Antibody mutations at the surface of a HEPN domain-containing protein

The surface this antibody Fv covers is a loop with exposed phenylalanines, the charged helices on either side of it, and an outlying glutamate. It belongs to a HEPN domain-containing protein from the DPANN group. All structures here are predictions, and each mutation's effect on binding is judged by computation, with nothing measured.

Target sequence: MNTELMNWEQCKEEFIREVHVDYDKVRSILKMCAVRLRVLEQIQLDDETASIIAEDYYEIVKEYLTALMLTNGLKSSNHECLVSFFNQKYSDKDYEVKLLYELKKVRNRISYEGFFVDKSYVQRNKLEWQHIIELLDKEIKEKLKSN

Starting Fv: VH: QVQLQESGPGLVKPSETLSLTCTVSGGSISTSGDYWGWIRQPPGKGLEWIGSIYHSGRTNYNPSLKSRVTISVDTSKNQFSLKMNSMTAADTAVYYCARGTRHRDEDGLISRSLTFDYWGQGTLVTVSS VL: QSALTQPPSVSGAPGQRVAISCTGSSAVIPGRGQLHWYQQLPRTAPKLLIYGTSKRRSGVPDRFSGSQSGTSASLVITGLQPEDEADYFCQSLDKNLNAQVFGTGTKVTVL

Co-folded model of the target and the binder:
């Protein structure tokens, strides 16, 4: 468990608000995520594209987490609270929570801290990021079927 | 152990071109991940990065100097070079060559900053008529 | 003009602690790990002391330490020795210009 992750109670108090569930908006987010993922997978991975690919995986995951939260009638003003929401919702997914937190951290370091990743970094992590996307896609689609 | 040595003229006339060479020994200039830099220091003043080159020939220059600077590499001689056009008195400085590497942290991320871990002894270049 | 600012000088008696700040905007002091420190003894080339904000180069005594909080980095020398009298420079990346930047330099005087 990542002890640096903001706990859900703090998130609810400071960053979470209740919203009416708009399932058409959720479907629209999923459609755009699918398009972004297809485009991303056409980019040839090399040392020059690796950081862009990692950042794009983060953006796709962030949008999936946003959609998942929306299916639960919630919206967050803080990206870390998207991960905290997932953590409190899935008690048996500690590994995936760690991956989500690390991906958020990597994106911030690339975007704001003057770092980059190489080809091998993406190769080592890409399957795990795809696993998370598949999990989120499945969970959201189950909610959509029930409604 | 990697060693670097600057060579070139110590006196340059105003408006002329400075040409310096750095000879690398105790290691190969073509080593993957190694960058080769020029840094200067006016007497009694601070350090200014001029630019760097990778063994492939790819360069990166200080924007304030870019219009007058060319850095090149000759891998067969294990050397890299600096040319700086239109020299003025403000360019009087000690010129250093240095090896730069990038720091890889515990998470596997690579810094865009260069770490200059080996330096030449420096050569004073005076711009005077 | 340098975008990394250091005090022009600091001093201390032997055995004391001195600290050298290095400050700039988030463009030149981004997150930790981009900033390095060099020691320059009189009439010699700079020598790398600290890289990646806080990591000591092999052979550098542990009385030298580096840290960073926000856009402020610090080099601390504890147990100050006469041989520590030198100029010290921080160096980082300007991430917007993709350019290496050295700080303005600090002269350390041992009293």
């Amino acid at each position: 468990m990542n002890t640096e992750l903001m706990n859900w109670e703090q998130c609810k108090e400071e960053f979470i608000r209740e919203v009416h569930v708009d399932y058409d908006k959720v479907r629209s987010i999923l459609k755009m995520c699918a398009v972004r993922l297809r485009v991303l997978e056409q980019i040839q991975l090399d040392d020059e594209t690796a950081s862009i690919i990692a950042e794009d995986y983060y953006e796709i995951v962030k949008e999936y987490l946003t959609a998942l939260m929306l299916t639960n009638g919630l919206k967050s003003s803080n990206h870390e609270c998207l991960v905290s929401f997932f953590n409190q919702k899935y008690s048996d997914k500690d590994y995936e929570v760690k991956l989500l937190y690390e991906l958020k951290k990597v994106r911030n370091r690339i975007s704001y801290e003057g770092f980059f990743v190489d080809k091998s970094y993406v190769q080592r992590n890409k399957l795990e990021w795809q696993h998370i996307i598949e999990l989120l896609d499945k969970e959201i689609k189950e909610k959509l079927k029930s409604n | 152990q990697v060693q670097l040595q600057e060579s070139g003229p110590g006196l340059v006339k105003p408006s002329e071109t400075l040409s310096l060479t750095c000879t690398v020994s105790g290691g190969s200039i073509s080593t993957s991940g190694d960058y080769w830099g020029w840094i200067r220091q006016p007497p009694g003043k601070g350090l200014e990065w001029i630019g760097s080159i990778y063994h492939s020939g790819r360069t990166n220059y200080n924007p304030s100097l870019k219009s007058r600077v060319t850095i090149s590499v000759d891998t067969s001689k294990n050397q890299f070079s600096l040319k700086m056009n239109s020299m003025t008195a403000a360019d009087t400085a000690v010129y250093y060559c240095a090896r730069g590497t990038r720091h890889r942290d515990e998470d596997g991320l690579i810094s865009r900053s260069l770490t200059f871990d080996y330096w030449g002894q420096g050569t004073l270049v005076t711009v005077s008529s | 003009q340098s975008a990394l600012t250091q005090p022009p000088s600091v001093s201390g008696a032997p055995g004391q602690r001195v600290a050298i700040s290095c400050t700039g905007s988030s463009a030149v002091i981004p997150g930790r790990g981009q900033l390095h420190w060099y020691q320059q003894l009189p009439r010699t080339a700079p020598k790398l002391l600290i890289y990646g904000t806080s990591k000591r180069r092999s052979g550098v005594p542990d009385r030298f330490s580096g840290s960073q909080s926000g856009t402020s980095a610090s080099l601390v020398i504890t147990g100050l020795q006469p041989e520590d009298e030198a100029d010290y420079f921080c160096q980082s990346l300007d991430k917007n210009l993709n350019a290496q930047v050295f700080g303005t330099g600090t002269k350390v005087t041992v009293l």

Numbering runs sequentially along each chain, without an antibody numbering scheme. Each candidate is made from, and compared with, the best design so far, called the reference.

The first candidate combines heavy-chain R104G with light-chain G31K. Arg104, in CDR-H3, forms a salt bridge with target Asp118, while Gly31, in CDR-L1, grazes target Glu113. The pair is predicted to be very harmful, and no reliable complex emerges. Glycine cannot keep the salt bridge and may loosen the loop, but the lysine could also be responsible.

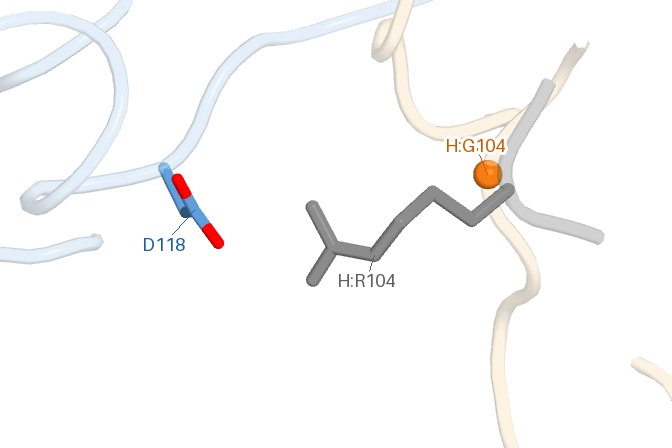
Heavy-chain R104G beside target Asp118, with the old side chain gray, the new one orange and the target blue. These views use one predicted model apiece and draw its polar contacts as dashes; the text follows the consensus of the predictions, so the two can differ.

Heavy-chain R102H changes a CDR-H3 arginine that rests against target Phe116. This candidate ranks higher and becomes the reference. Histidine keeps the contact, and its compact ring may suit an aromatic neighbor better than a long, flexible cation does.

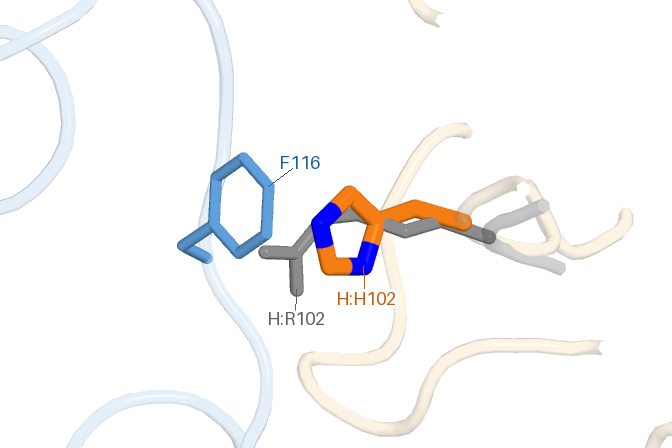
Heavy-chain R102H with target Phe116.

Heavy-chain S111D puts an acid in CDR-H3 where serine lies against target Phe115. The calculation strongly disfavors it, leaving the binding pose uncertain. A carboxylate may be hard to accommodate beside the phenyl ring, where it would have to shed water.

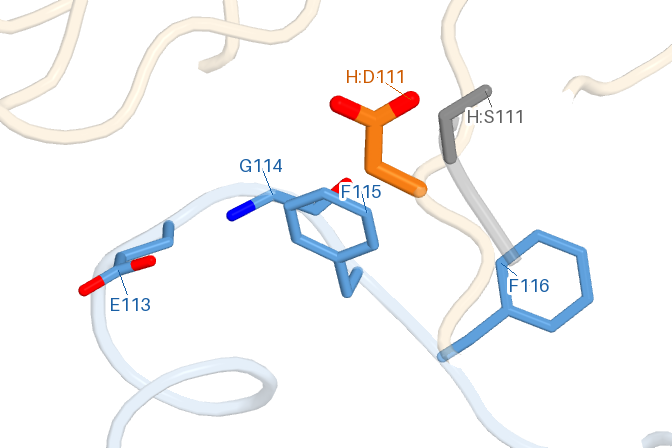
Heavy-chain S111D, overlaid on the earlier design's pose, with target Glu113, Gly114, Phe115 and Phe116.

Heavy-chain H103Y alters a CDR-H3 residue with no consistent target contact. It is predicted to be helpful and is carried forward. Tyrosine makes no lasting contact either, so the contacts do not explain the gain.

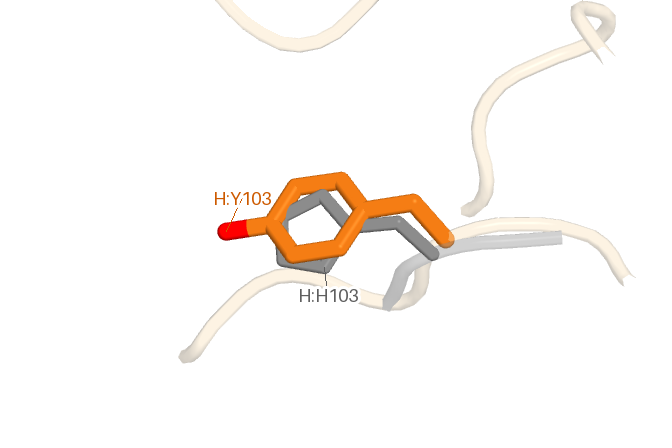
Heavy-chain H103Y, with no target residue near enough to draw.

Next comes heavy-chain D107R/G108L, also in CDR-H3. In the current reference, Asp107 only brushes target Arg109 and Tyr121, and Gly108 brushes that same tyrosine. The candidate ranks lower. The new arginine forms a salt bridge with target Glu102 but sits close to target Lys105, and the leucine just reaches target Arg124. Charge repulsion may outweigh the new bridge, or the loop may need the flexibility of glycine.

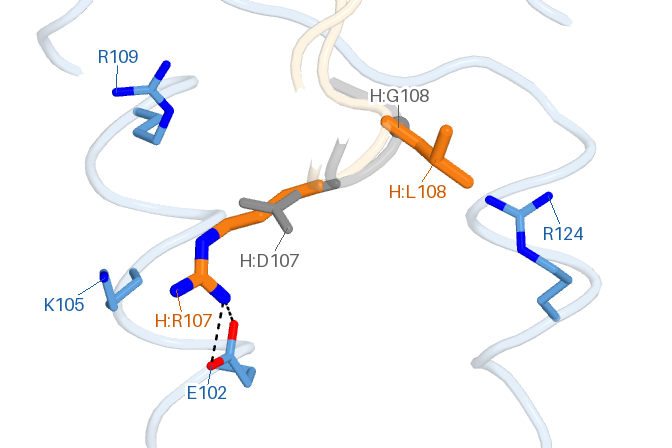
Heavy-chain D107R/G108L with target Glu102, Lys105, Arg109 and Arg124.

Light-chain Q34H replaces a CDR-L1 glutamine that hydrogen-bonds to the backbone of target Glu113 and Gly114 and packs against target Gly114 and Phe115. The calculation favors it, and it joins the reference. Histidine retains the packing and the bond to Glu113 but gives up the bond to Gly114. A flat, rigid ring may fit this spot well enough to repay that loss.

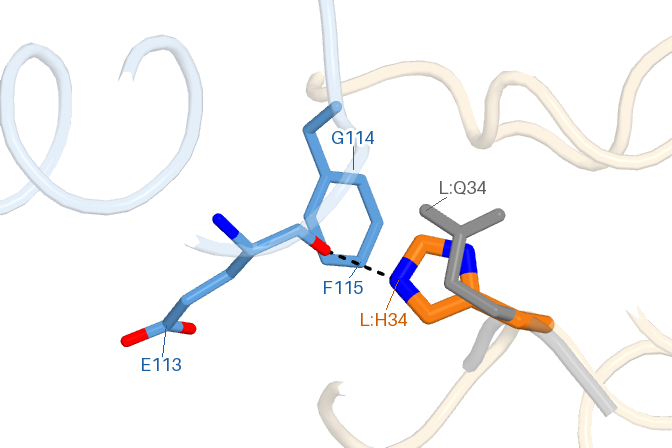
Light-chain Q34H with target Glu113, Gly114 and Phe115.

Heavy-chain S111K returns to the serine against target Phe115, now with a positive charge. It is expected to hurt badly, and the prediction settles on no dependable pose. Since both charges fare poorly, the trouble may be added bulk or burial of any charge.

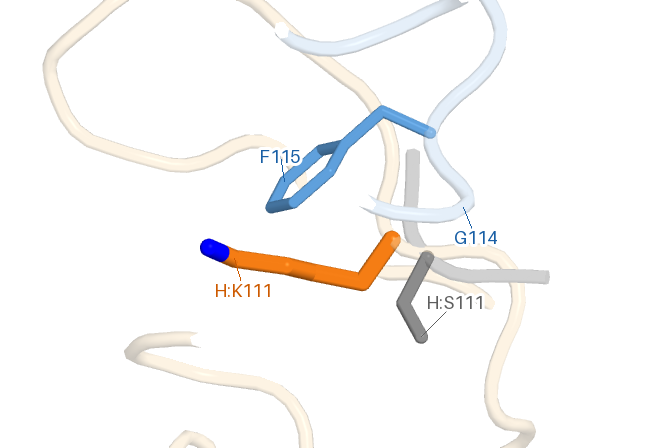
Heavy-chain S111K with target Gly114 and Phe115.

Heavy-chain R112F is paired with light-chain R32G. Arg112, in CDR-H3, makes a backbone-to-backbone hydrogen bond with target Gly114 and lies along target Gly114, Phe115 and Phe116. Arg32, in CDR-L1, has only marginal contact with target Phe115. This candidate ranks far lower. Both replacements preserve those contacts, so the contacts offer no explanation, and neither mutation can be singled out.

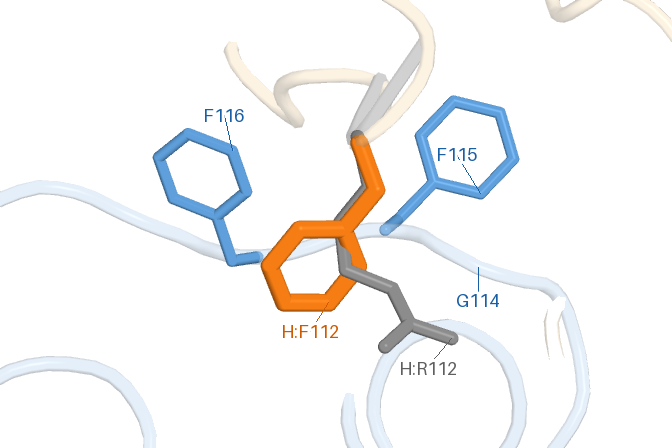
Heavy-chain R112F with target Gly114, Phe115 and Phe116.

Light-chain L93H changes a CDR-L3 leucine that grazes target Gly114. It is predicted to be very harmful. Histidine holds no steady contact, heavy-chain Arg112 loses its hydrogen bond and packing with target Gly114, and light-chain Lys95 loses its bond to the backbone of target Tyr112. Light-chain Pro30 does gain contact with target Gly114. The leucine probably helps position the surrounding loops, giving it more influence than its own contact suggests.

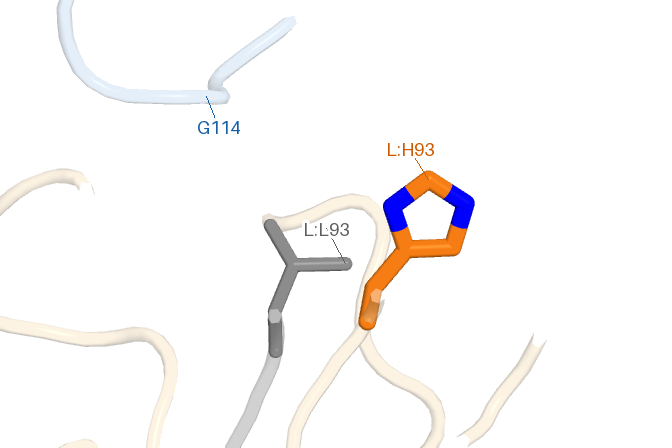
Light-chain L93H with target Gly114.

Heavy-chain S111G removes the serine side chain that meets target Phe115. The calculation strongly disfavors it and finds no convincing pose. Size and charge therefore cannot be the whole story at this position. Serine may be small enough to fit while supplying packing or loop restraint that glycine lacks.

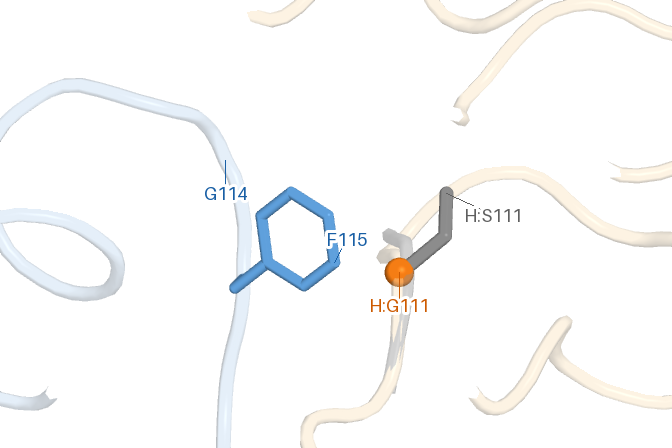
Heavy-chain S111G with target Gly114 and Phe115.

Heavy-chain R104P/L109P places prolines in CDR-H3, where Arg104 pairs with target Asp118 and Leu109 packs against target Val106, Arg109 and Phe115. The combination is expected to hurt severely, with no trustworthy complex predicted. Proline cannot supply the charge, and its constrained backbone could distort the loop at either site.

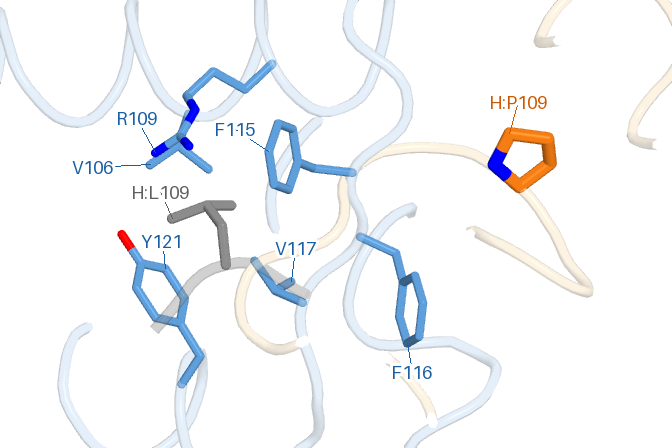
Heavy-chain L109P, overlaid on the earlier design's pose, with target Val106, Arg109, Phe115, Phe116, Val117 and Tyr121.

Heavy-chain R58S/L109W changes the CDR-H2 arginine that forms a salt bridge with target Glu48, along with the leucine against target Val106, Arg109 and Phe115. It ranks much lower, and its pose is unresolved. Losing the bridge, crowding the patch with tryptophan, or both could account for this.

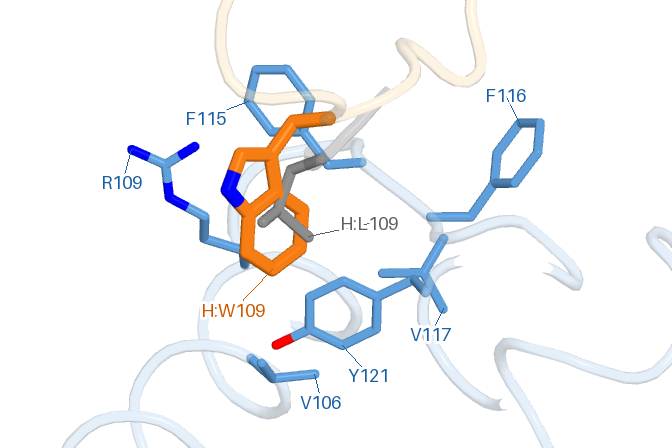
Heavy-chain L109W with target Val106, Arg109, Phe115, Phe116, Val117 and Tyr121.

Heavy-chain I110V shortens a CDR-H3 isoleucine that shares a backbone hydrogen bond with target Phe116 and packs against target Phe116 and Asp118. The mutation is disfavored by the calculation. Valine keeps the bond and the Phe116 contact but no longer reaches Asp118, suggesting that the extra carbon of isoleucine fills useful space.

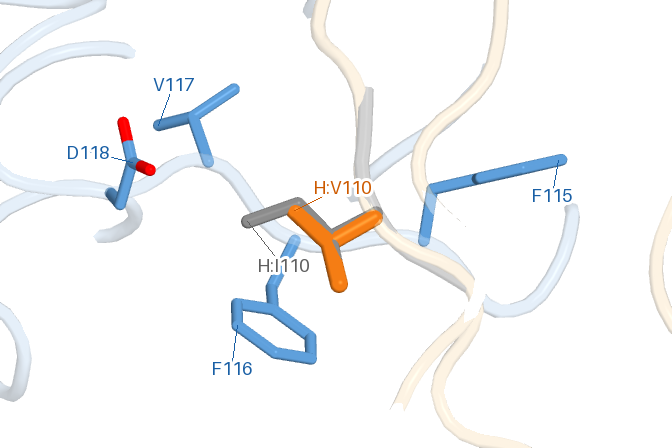
Heavy-chain I110V with target Phe115, Phe116, Val117 and Asp118.

Another candidate combines heavy-chain I110V, at the isoleucine touching target Phe116 and Asp118, with light-chain H34N. His34 bonds to the backbone of target Glu113 and rests on target Gly114 and Phe115. Together they rank far lower. Valine again misses Asp118, and asparagine keeps the hydrogen bond but loses the packing, although light-chain Gly31 gains a backbone bond with target Glu113. The drop exceeds that of I110V alone, which suggests that asparagine is too short to cover the surface that glutamine and histidine reach.

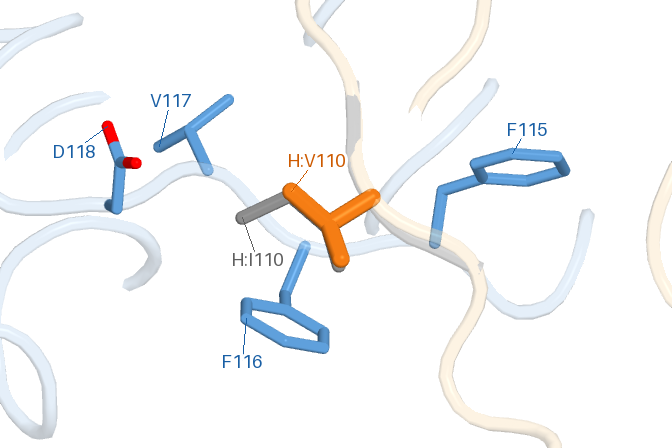
Heavy-chain I110V with target Phe115, Phe116, Val117 and Asp118.

Heavy-chain R104K/L109F revisits the arginine paired with target Asp118 and the leucine on target Val106, Arg109 and Phe115. It is expected to help, and both mutations enter the reference. Lysine preserves the salt bridge, though it lies near the like charge of target Arg124. Phenylalanine keeps the leucine's contacts and extends to target Val117 and Tyr121, while heavy-chain Asp107 switches its salt bridge from target Arg109 to Lys105. Fuller coverage of this largely hydrophobic patch is a plausible cause, but neither mutation is tested alone.

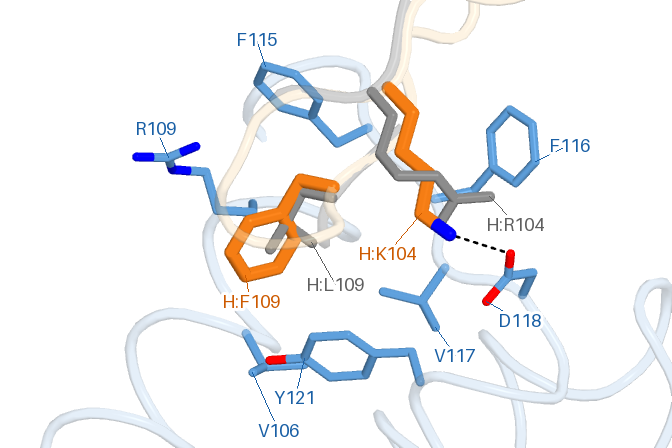
Heavy-chain R104K/L109F with target Val106, Arg109, Phe115, Phe116, Val117, Asp118 and Tyr121.

Heavy-chain H55S changes a CDR-H2 histidine that has no regular contact with the target. It is predicted to be harmless, ranking about level, and the reference stays as it is. Serine also stays clear of the target, which probably explains the indifference.

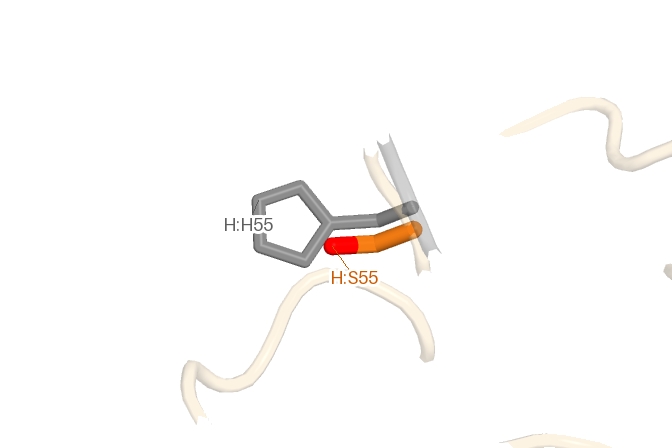
Heavy-chain H55S, with no target residue close enough to show.

Light-chain A99S adds a hydroxyl to a CDR-L3 alanine that lacks a stable target contact. The ranking is essentially unchanged, so the mutation is not adopted. The serine finds no steady partner on the target.

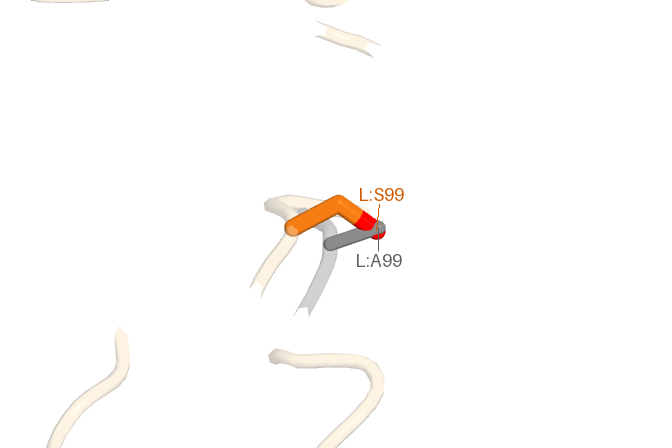
Light-chain A99S, with no target residue within drawing range.

The best design carries heavy-chain R102H/H103Y/R104K/L109F and light-chain Q34H. It ranks far higher than the starting Fv, and its interface is predicted with confidence.

Final Fv: VH: QVQLQESGPGLVKPSETLSLTCTVSGGSISTSGDYWGWIRQPPGKGLEWIGSIYHSGRTNYNPSLKSRVTISVDTSKNQFSLKMNSMTAADTAVYYCARGTHYKDEDGFISRSLTFDYWGQGTLVTVSS VL: QSALTQPPSVSGAPGQRVAISCTGSSAVIPGRGHLHWYQQLPRTAPKLLIYGTSKRRSGVPDRFSGSQSGTSASLVITGLQPEDEADYFCQSLDKNLNAQVFGTGTKVTVL

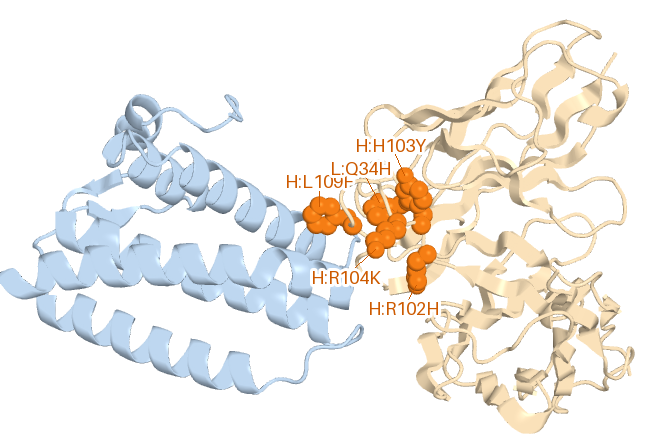
The final complex, with the target pale blue, the binder pale orange and the side chains that differ from the start as orange spheres.

The predictions favor a binder that follows the target loop from Glu113 to Asp118 with both backbone hydrogen bonds and close packing. In the heavy chain, Ile110 and Arg112 supply the backbone pairing with target Phe116 and Gly114. Isoleucine is preferred to valine at 110, and histidine to arginine at 102, beside target Phe116. Phenylalanine at heavy-chain 109, accompanied by Lys104, covers the patch around target Val106, Phe115, Val117 and Tyr121. Tyrosine is favored at heavy-chain 103 for reasons that remain unclear. In the light chain, histidine at 34 offers both a hydrogen bond and packing, with Pro30 against target Glu113 and Lys95 against target Tyr112.

Around this core, the favored design matches the target's charges: heavy-chain Arg58 and Lys104 meet target Glu48 and Asp118, while heavy-chain Asp105 and Asp107 meet target Arg109 and Lys105. The calculations argue most directly against replacing heavy-chain Ser111 with a charged residue or glycine, putting histidine in place of light-chain Leu93, and shortening the side chains that pack against the target loop. Removing or reversing the paired charges, adding prolines to CDR-H3, and tryptophan at heavy-chain 109 also look unfavorable, though that evidence comes only from combined mutations.